# Designing a nanobody against a DUF1127 domain-containing protein

The target was a DUF1127 domain-containing protein from Hyphomicrobiales.

Target sequence: MRDYALHRAEASEATGSLALLWTVIRNWRARRAVARLDALDDFLLHDIGVTRTEVRWAAGLPLTVNAALELEEQATRRRRRGQ

Starting nanobody, numbered sequentially rather than by an antibody scheme: EVQLLESGGGLVQPGGSLRLSCAASGRISIILKMAWFRQAPGKERELVSEITSFGRIKYADSVKGRFTISRDNSKNTLYLQMNSLKPEDTAVYYCNAKVLTLNDYGDYWGQGTLVTVSS

A model of the two together, with the target as the first chain:
Amino acid sequence: MRDYALHRAEASEATGSLALLWTVIRNWRARRAVARLDALDDFLLHDIGVTRTEVRWAAGLPLTVNAALELEEQATRRRRRGQ
Amino acid sequence: EVQLLESGGGLVQPGGSLRLSCAASGRISIILKMAWFRQAPGKERELVSEITSFGRIKYADSVKGRFTISRDNSKNTLYLQMNSLKPEDTAVYYCNAKVLTLNDYGDYWGQGTLVTVSS
């Protein structure tokens, strides 16, 4: 009944959907972890090398990106500018 | 809990090199910062180098240009490449990590690894 073509198309689609799902979950977890940093005081944020503005910005990024990696990149660019 | 395991210490001649490793394991949400400290006999523990998960790296003035800190995020492992070693670098080297767990952050220490620089 459901022949090889339908089964393979569904398996391929399900595999692609699972990879997308894992990417979304990973990025959602990263964004959630970044948002937790907003609860740290300014001294701790400075000590770990980020600003509250950067944390809040990264916590609002879309799930198409890894917010933790974006926060790192932004903080690195700021430090290279001497800020 | 989080555990830190240092390795790579030993006896080396002046001018030699060593690479220290620190593997972090346990229930880790985010490692915020990792650092190397050292304590020589009769002295207070001092910061050698630190690296944050957000790209900031610092070195003590006495080791700048000779030591390089790095981190492998896939293995939660911190490294310290120590080149051009001097007798004054002789100390127990400790790994430190500031870690965000499920509910709060914690500050964790390893047991230390001995580095001896001697003729």
């Amino acid at each position: 009944m459901r022949d090889y073509a339908l089964h393979r198309a569904e398996a391929s689609e399900a595999t692609g959907s699972l990879a997308l799902l894992w990417t979304v979950i990973r990025n959602w977890r990263a964004r959630r972890a970044v948002a937790r940093l907003d609860a740290l005081d300014d001294f701790l944020l400075h000590d770990i090398g980020v600003t509250r503005t950067e944390v809040r910005w990264a916590a609002g990024l879309p799930l198409t990106v890894n917010a933790a990696l974006e926060l790192e990149e932004q903080a690195t660019r700021r430090r290279r500018r001497g800020q | 809990e989080v555990q830190l395991l240092e390795s790579g210490g030993g006896l080396v001649q002046p001018g030699g090199s060593l690479r220290l490793s620190c593997a972090a394991s346990g229930r880790i949400s985010i490692i915020l910062k990792m650092a190397w400290f050292r304590q020589a006999p009769g002295k207070e523990r001092e910061l050698v180098s630190e690296i944050t998960s957000f790209g900031r790296i610092k070195y003590a003035d006495s080791v700048k240009g000779r030591f390089t800190i790095s981190r492998d995020n896939s293995k939660n492992t911190l490294y310290l490449q120590m080149n051009s070693l001097k007798p004054e670098d002789t100390a127990v080297y400790y790994c430190n990590a500031k870690v965000l767990t499920l509910n709060d952050y914690g500050d964790y220490w390893g047991q230390g690894t001995l580095v001896t620089v001697s003729s």

All structures and outcomes below are predictions from a structural model, plausible but not verified by experiment.

## Candidate 1: L32D

Replacing the nanobody's L32, in CDR1, with aspartate was predicted to be highly damaging. The leucine had rested against the target's I48, and with aspartate the model could no longer place the nanobody reliably. A carboxylate is costly to strip of water, and an isoleucine offers it nothing in return, so this change probably put a charge into a spot suited to a hydrocarbon. The starting design remained the current lead.

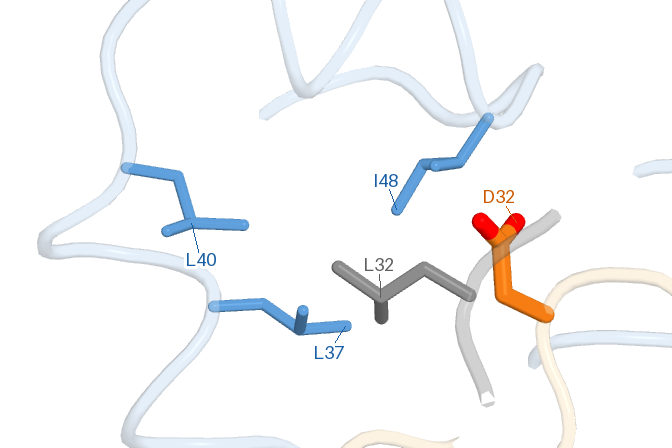
L32D beside the target's L37, L40 and I48, with the old side chain in gray, the new one in orange and target residues in blue. These views use one predicted model apiece and draw its polar contacts as dashes; the text counts only contacts that most of the models share.

## Candidate 2: R56N

With asparagine in place of R56 in CDR2, the nanobody underperformed in silico. The arginine had made hydrogen bonds to the backbone of the target's H46 and D47 and had lain against the target's R79. No dependable binding mode emerged for the variant. Asparagine can also donate hydrogen bonds, but it is much shorter and uncharged, and it probably could not reach the same partners. The current lead kept R56.

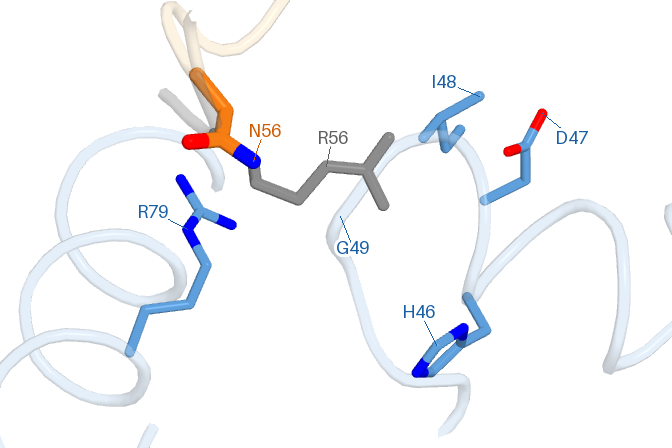
R56N with the target's H46, D47, I48, G49 and R79.

## Candidate 3: Y105I

Predicted binding was essentially unchanged when Y105, in CDR3, became isoleucine. The tyrosine had leaned on the target's L44. The isoleucine met the target's L40 instead, and the nanobody's L32 also came into contact with L40. One nonpolar contact seems to have been traded for another of similar worth, which suggests that an aromatic ring was not essential here. The change was not carried forward.

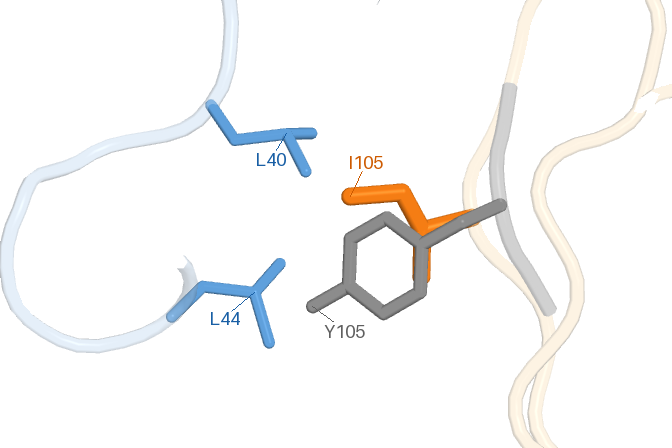
Y105I next to the target's L40 and L44.

## Candidate 4: R56D

Reversing the charge at CDR2 position 56 reduced predicted binding. In place of arginine's hydrogen bonds to the target's H46 and D47 backbone and its contact with R79, there was only an uncertain docking arrangement. Aspartate cannot donate hydrogen bonds to backbone carbonyls, and it would bring a negative charge near the target's D47. However, neutral asparagine had also fallen short, so the simpler inference was that both lacked arginine's reach and positively charged tip. R56 stayed.

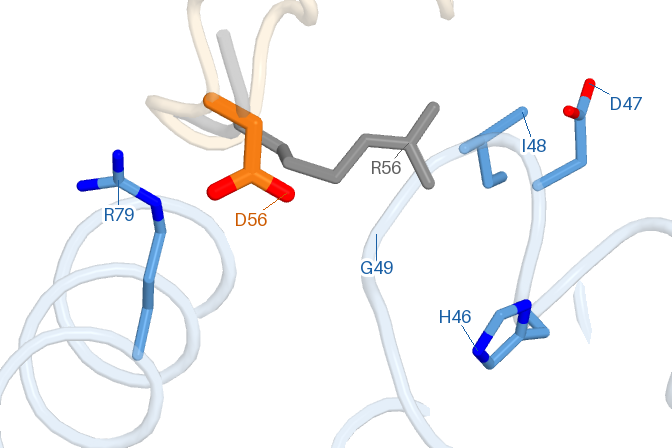
R56D with the target's H46 to G49 and R79.

## Candidate 5: I30N

The CDR1 change I30N was predicted to be tolerated, with no real gain or loss. Isoleucine had sat against A33 on a target helix, whereas asparagine only grazed R2, D3 and Y4 near the target's N terminus. Since a polar residue could give up the A33 contact at no evident cost, the isoleucine had probably been contributing little. The starting design was still the current lead.

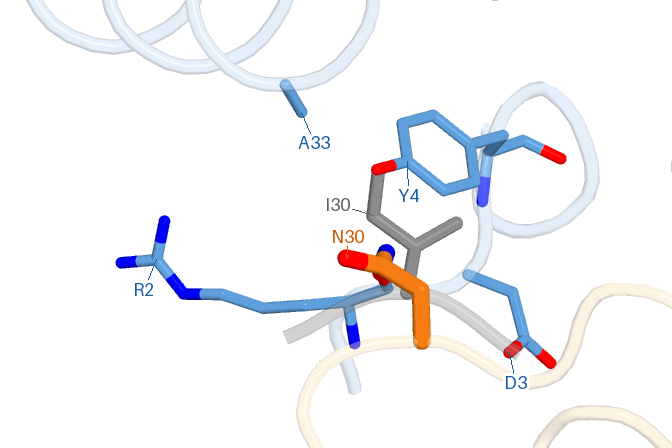
I30N with the target's R2, D3, Y4 and A33.

## Candidate 6: L100R

Arginine at CDR3 position 100 made the nanobody underperform badly in silico. L100 had lain along the target's R36, and the variant had no trustworthy placement on the target. The stem of an arginine is hydrocarbon and makes a reasonable surface for a leucine to rest on. Putting another arginine there probably spoiled that fit and brought like charges together. The leucine was retained.

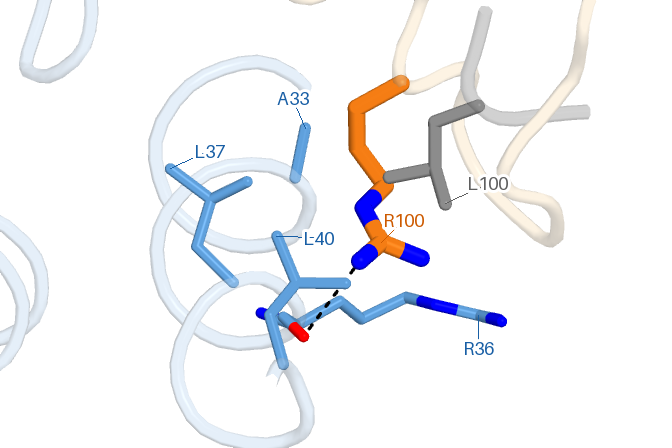
L100R among the target's A33, R36, L37 and L40.

## Candidate 7: F54Y

F54Y, which added just a hydroxyl in CDR2, sharply reduced predicted binding. The phenylalanine had nestled among the target's I48, V50, L71 and E72, while its backbone made a hydrogen bond to the target's R79. With tyrosine, the model failed to settle on a convincing complex. A likely explanation is a snug, largely nonpolar pocket with neither room nor a suitable partner for the hydroxyl. The current lead kept F54.

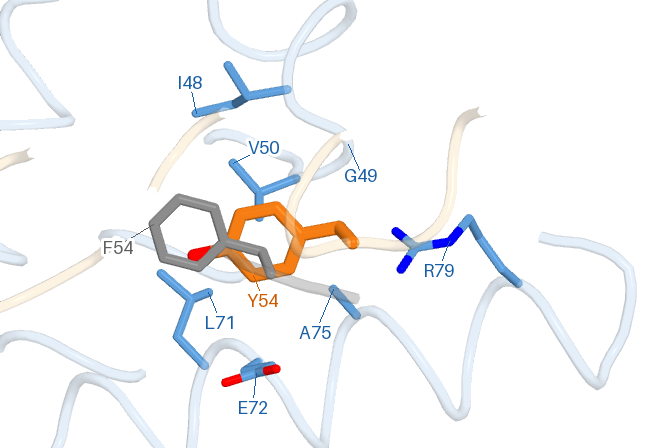
F54Y with the target's I48, G49, V50, L71, E72, A75 and R79.

## Candidate 8: I30P

Proline at CDR1 position 30 was predicted to be advantageous. It gave up isoleucine's contact with the target's A33 and only brushed R36, so its own contacts did not explain the gain.

Elsewhere, the nanobody's R56 formed a salt bridge with the target's D47, L100 reached the target's L40, and N103 met the target's A39. In exchange, L32 lost touch with the target's I48, and R56 lost its hydrogen bond to the H46 backbone. Proline restricts the backbone, so it may have shaped CDR1 in a way that let the other loops sit better. The I30P design became the current lead.

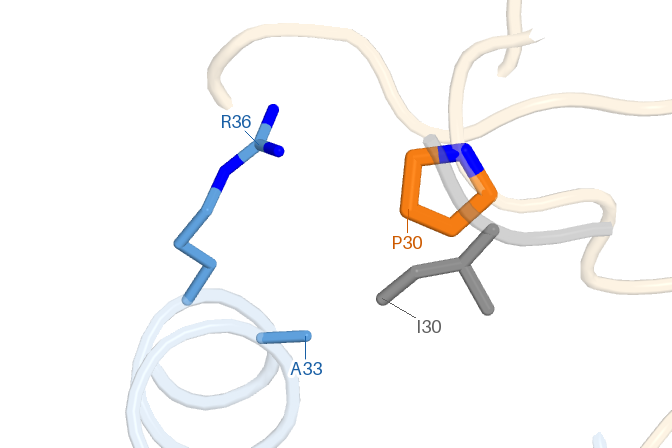
I30P near the target's A33 and R36.

## Candidate 9: P30R

Exchanging the new proline for arginine was predicted to be severely damaging. Where proline had skimmed the target's R36, arginine reached over to the target's A68. The nanobody regained the L32 contact with I48 and the R56 hydrogen bond to the H46 backbone, and its K98 met the target's L44. However, F54 parted from the target's L37, R56 from G49 and L100 from L40.

With gains as well as losses, the contacts alone did not account for so large a drop. Polarity in itself was an unlikely cause, since asparagine had been tolerated, but a long, charged side chain may have been a poor match for the nonpolar surface around A68. The current lead kept P30.

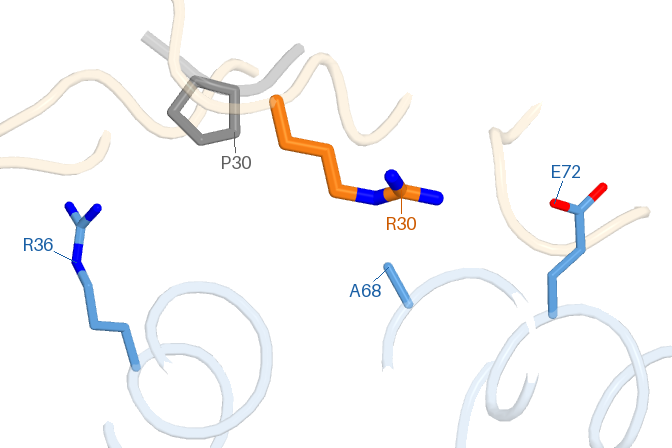
P30R with the target's R36, A68 and E72.

## Candidate 10: Y105R

Predicted binding fell steeply with arginine at CDR3 position 105. In the current lead, Y105 had touched the target's L44 and I48 and made a hydrogen bond to D47. Arginine might have been expected to pair with that aspartate, yet the model found no credible way to dock the variant. Isoleucine had been acceptable in the starting design, so the trouble was probably a long, charged group among nonpolar target residues, more than the loss of the ring. The change was dropped.

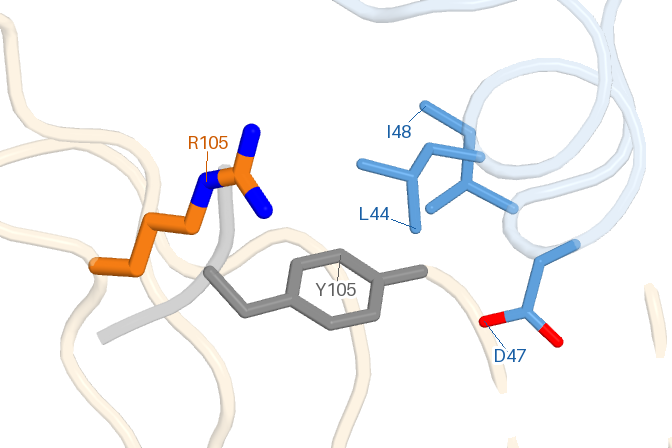
Y105R, laid onto the earlier design's pose, with the target's L44, D47 and I48.

## Candidate 11: P30W

With tryptophan at CDR1 position 30, the nanobody outperformed the current lead in silico. Proline had hardly reached the target, but the broad indole ring spread across the target's A33, V34, L37 and A68. Covering that hydrophobic patch was the likeliest source of the gain.

The nanobody also shifted on the target. Its L32 returned to I48, K33 pressed against D47, and K98 met L44. Meanwhile F54 lost contact with the target's L37, and R56 gave up both its salt bridge to D47 and its contact with G49. Those interactions were evidently dispensable in the new arrangement. The W30 design became the current lead.

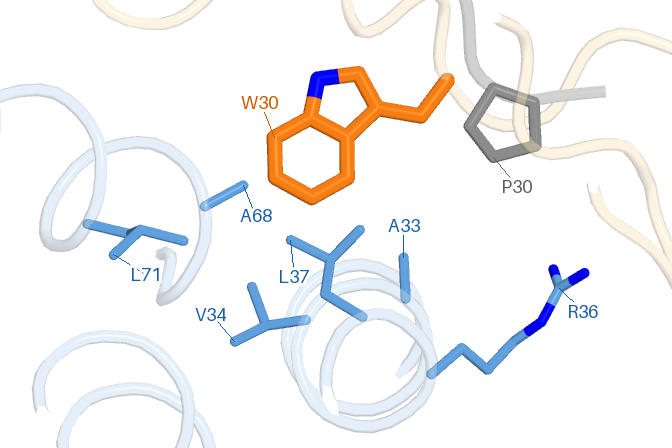
P30W with the target's A33, V34, R36, L37, A68 and L71.

## Candidate 12: Y105H

Histidine at CDR3 position 105 performed about as well as the current lead in silico. The tyrosine now lay against both L40 and L44 of the target, and the smaller histidine kept only L40. Together with the isoleucine and arginine results, this suggested a position that accepted varied side chains, provided they were mostly uncharged and could rest on the leucines. With no advantage to the change, Y105 stayed.

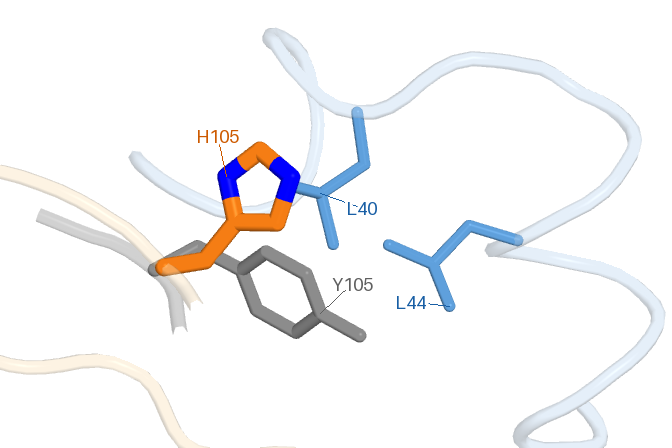
Y105H beside the target's L40 and L44.

## Candidate 13: F54L

The F54L variant underperformed by a wide margin in silico. Phenylalanine had been held by the target's I48, V50, L71 and E72. Leucine kept E72 but otherwise touched G49 and A75, leaving the main hydrophobic partners behind. The loss spread beyond this CDR2 residue: the nanobody's T52 lost its hydrogen bond to the I48 backbone, R56 left the target's R79, and W30 left A33.

Hydrophobicity alone was apparently not enough. The pocket seemed to need a flat ring of the right size, which may also have held the neighboring residues in register. F54 was retained.

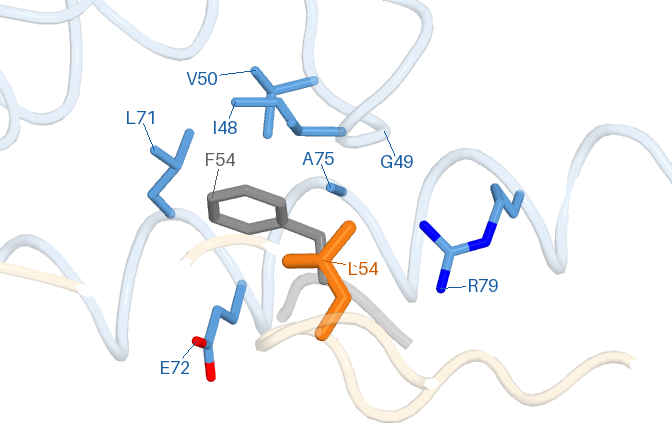
F54L with the target's I48, G49, V50, L71, E72, A75 and R79.

## Candidate 14: L100A

Trimming L100 in CDR3 to alanine was predicted to do major damage. Leucine had rested on the target's R36, whereas alanine made no lasting contact with the target, and the nanobody's K33 also lost its close packing against D47. Alanine adds neither charge nor bulk, so the result suggested that the leucine was useful in its own right. With arginine also unfavorable, the position appeared to need a sizeable nonpolar side chain. The current lead was unchanged.

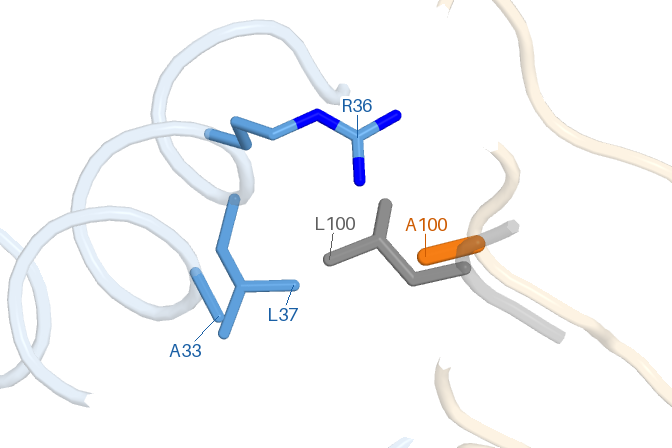
L100A with the target's A33, R36 and L37.

## Candidate 15: N103Y

Swapping N103 in CDR3 for tyrosine left predicted binding about where it was. Asparagine and tyrosine alike made only glancing contact with the target's R36. The position probably sat at the rim of the interface, where a larger ring found little to cover. Unlike at position 30, extra aromatic surface brought no benefit, and the change was not adopted.

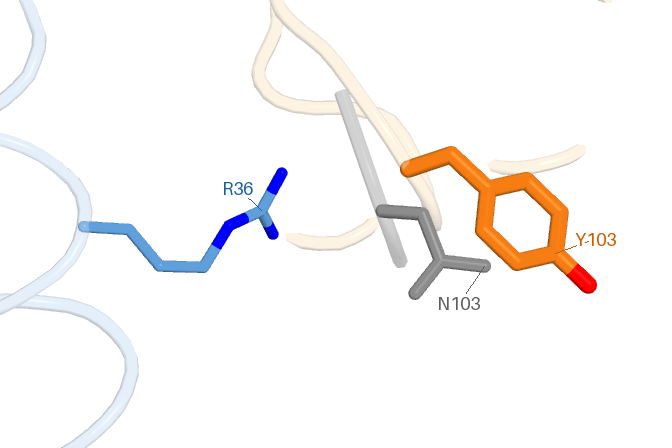
N103Y near the target's R36.

## Candidate 16: K33T

Predicted binding was greatly reduced by K33T in CDR1. The lysine had lain against the target's D47 and formed a salt bridge with it. Threonine, short and neutral, managed only a faint contact with the target's I48, and the nanobody's R56 lost its contact with R79. Losing the salt bridge was the probable cause. The lysine may also have offset the nanobody's own E50, which sat close to D47 despite sharing its charge. K33 was kept.

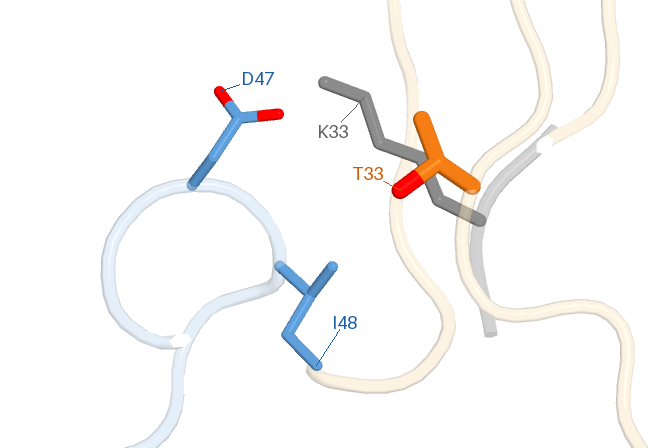
K33T with the target's D47 and I48.

## Candidate 17: F54Q

Glutamine at CDR2 position 54 was predicted to be very damaging. It abandoned phenylalanine's packing against the target's I48, V50, L71 and E72, instead making a hydrogen bond to the I48 backbone and touching G49 and A75.

The nanobody moved as well. Its W30 left the target's A33 for L71 and E72, which F54 had previously covered, and its D104 gained a salt bridge with the target's R36. L32 lost the target's L37, and T52 lost its hydrogen bond to the I48 backbone. The new polar interactions apparently could not make up for taking the phenyl ring out of its pocket, and the change was discarded.

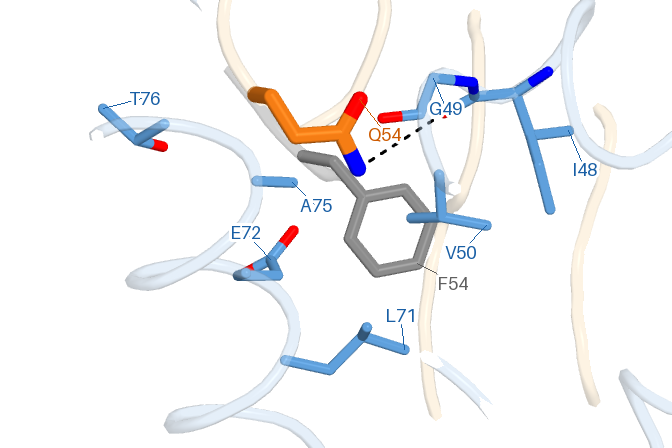
F54Q with the target's I48, G49, V50, L71, E72, A75 and T76.

## The final design

The best design overall was the one from candidate 11. It differed from the start only by I30W, reached by way of proline. Its predicted binding was much improved over the starting nanobody, although the modelled interface was only moderately confident.

Final sequence: EVQLLESGGGLVQPGGSLRLSCAASGRISWILKMAWFRQAPGKERELVSEITSFGRIKYADSVKGRFTISRDNSKNTLYLQMNSLKPEDTAVYYCNAKVLTLNDYGDYWGQGTLVTVSS

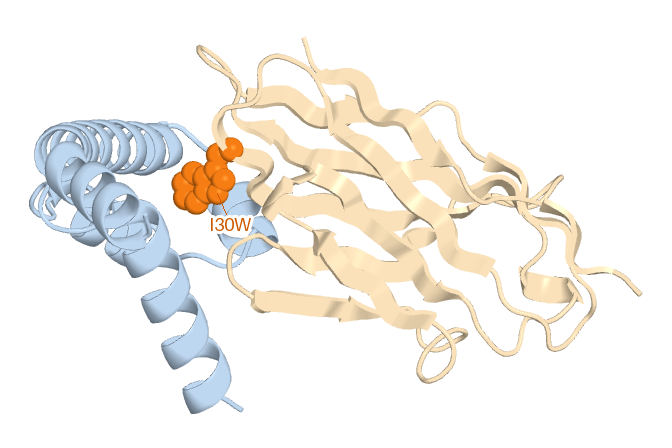
The final complex, with the target in pale blue, the nanobody in pale orange and the side chain that differs from the start as orange spheres.

## What this target wants from a binder

The predictions favored well-fitted hydrophobic side chains at the heart of the interface. Binder position 54 was particularly selective: phenylalanine suited the pocket formed by the target's I48, V50, L71 and E72, while tyrosine, leucine and glutamine all fared far worse. At position 30, tryptophan did best, covering the target's A33, V34, L37 and A68. Leucine was favored over aspartate at position 32, against the target's L37 and I48, and over both alanine and arginine at position 100, along R36.

Around the target's D47, the predictions favored long, positively charged side chains: K33 for the salt bridge, and R56 for a hydrogen bond to the backbone and contact with R79. In the final model, the binder's T52 also made a hydrogen bond to the I48 backbone, and the backbones of G55, T101 and D104 engaged the target's R79 or R36, though those positions were never varied.

There was more freedom at binder position 103, which accepted tyrosine, and at 105, where isoleucine or histidine could stand in beside the target's L40. The changes to avoid, according to the predictions, were adding charge at positions 30, 32, 100 or 105, shrinking L100, replacing K33 or R56 with short side chains, and altering the ring of F54.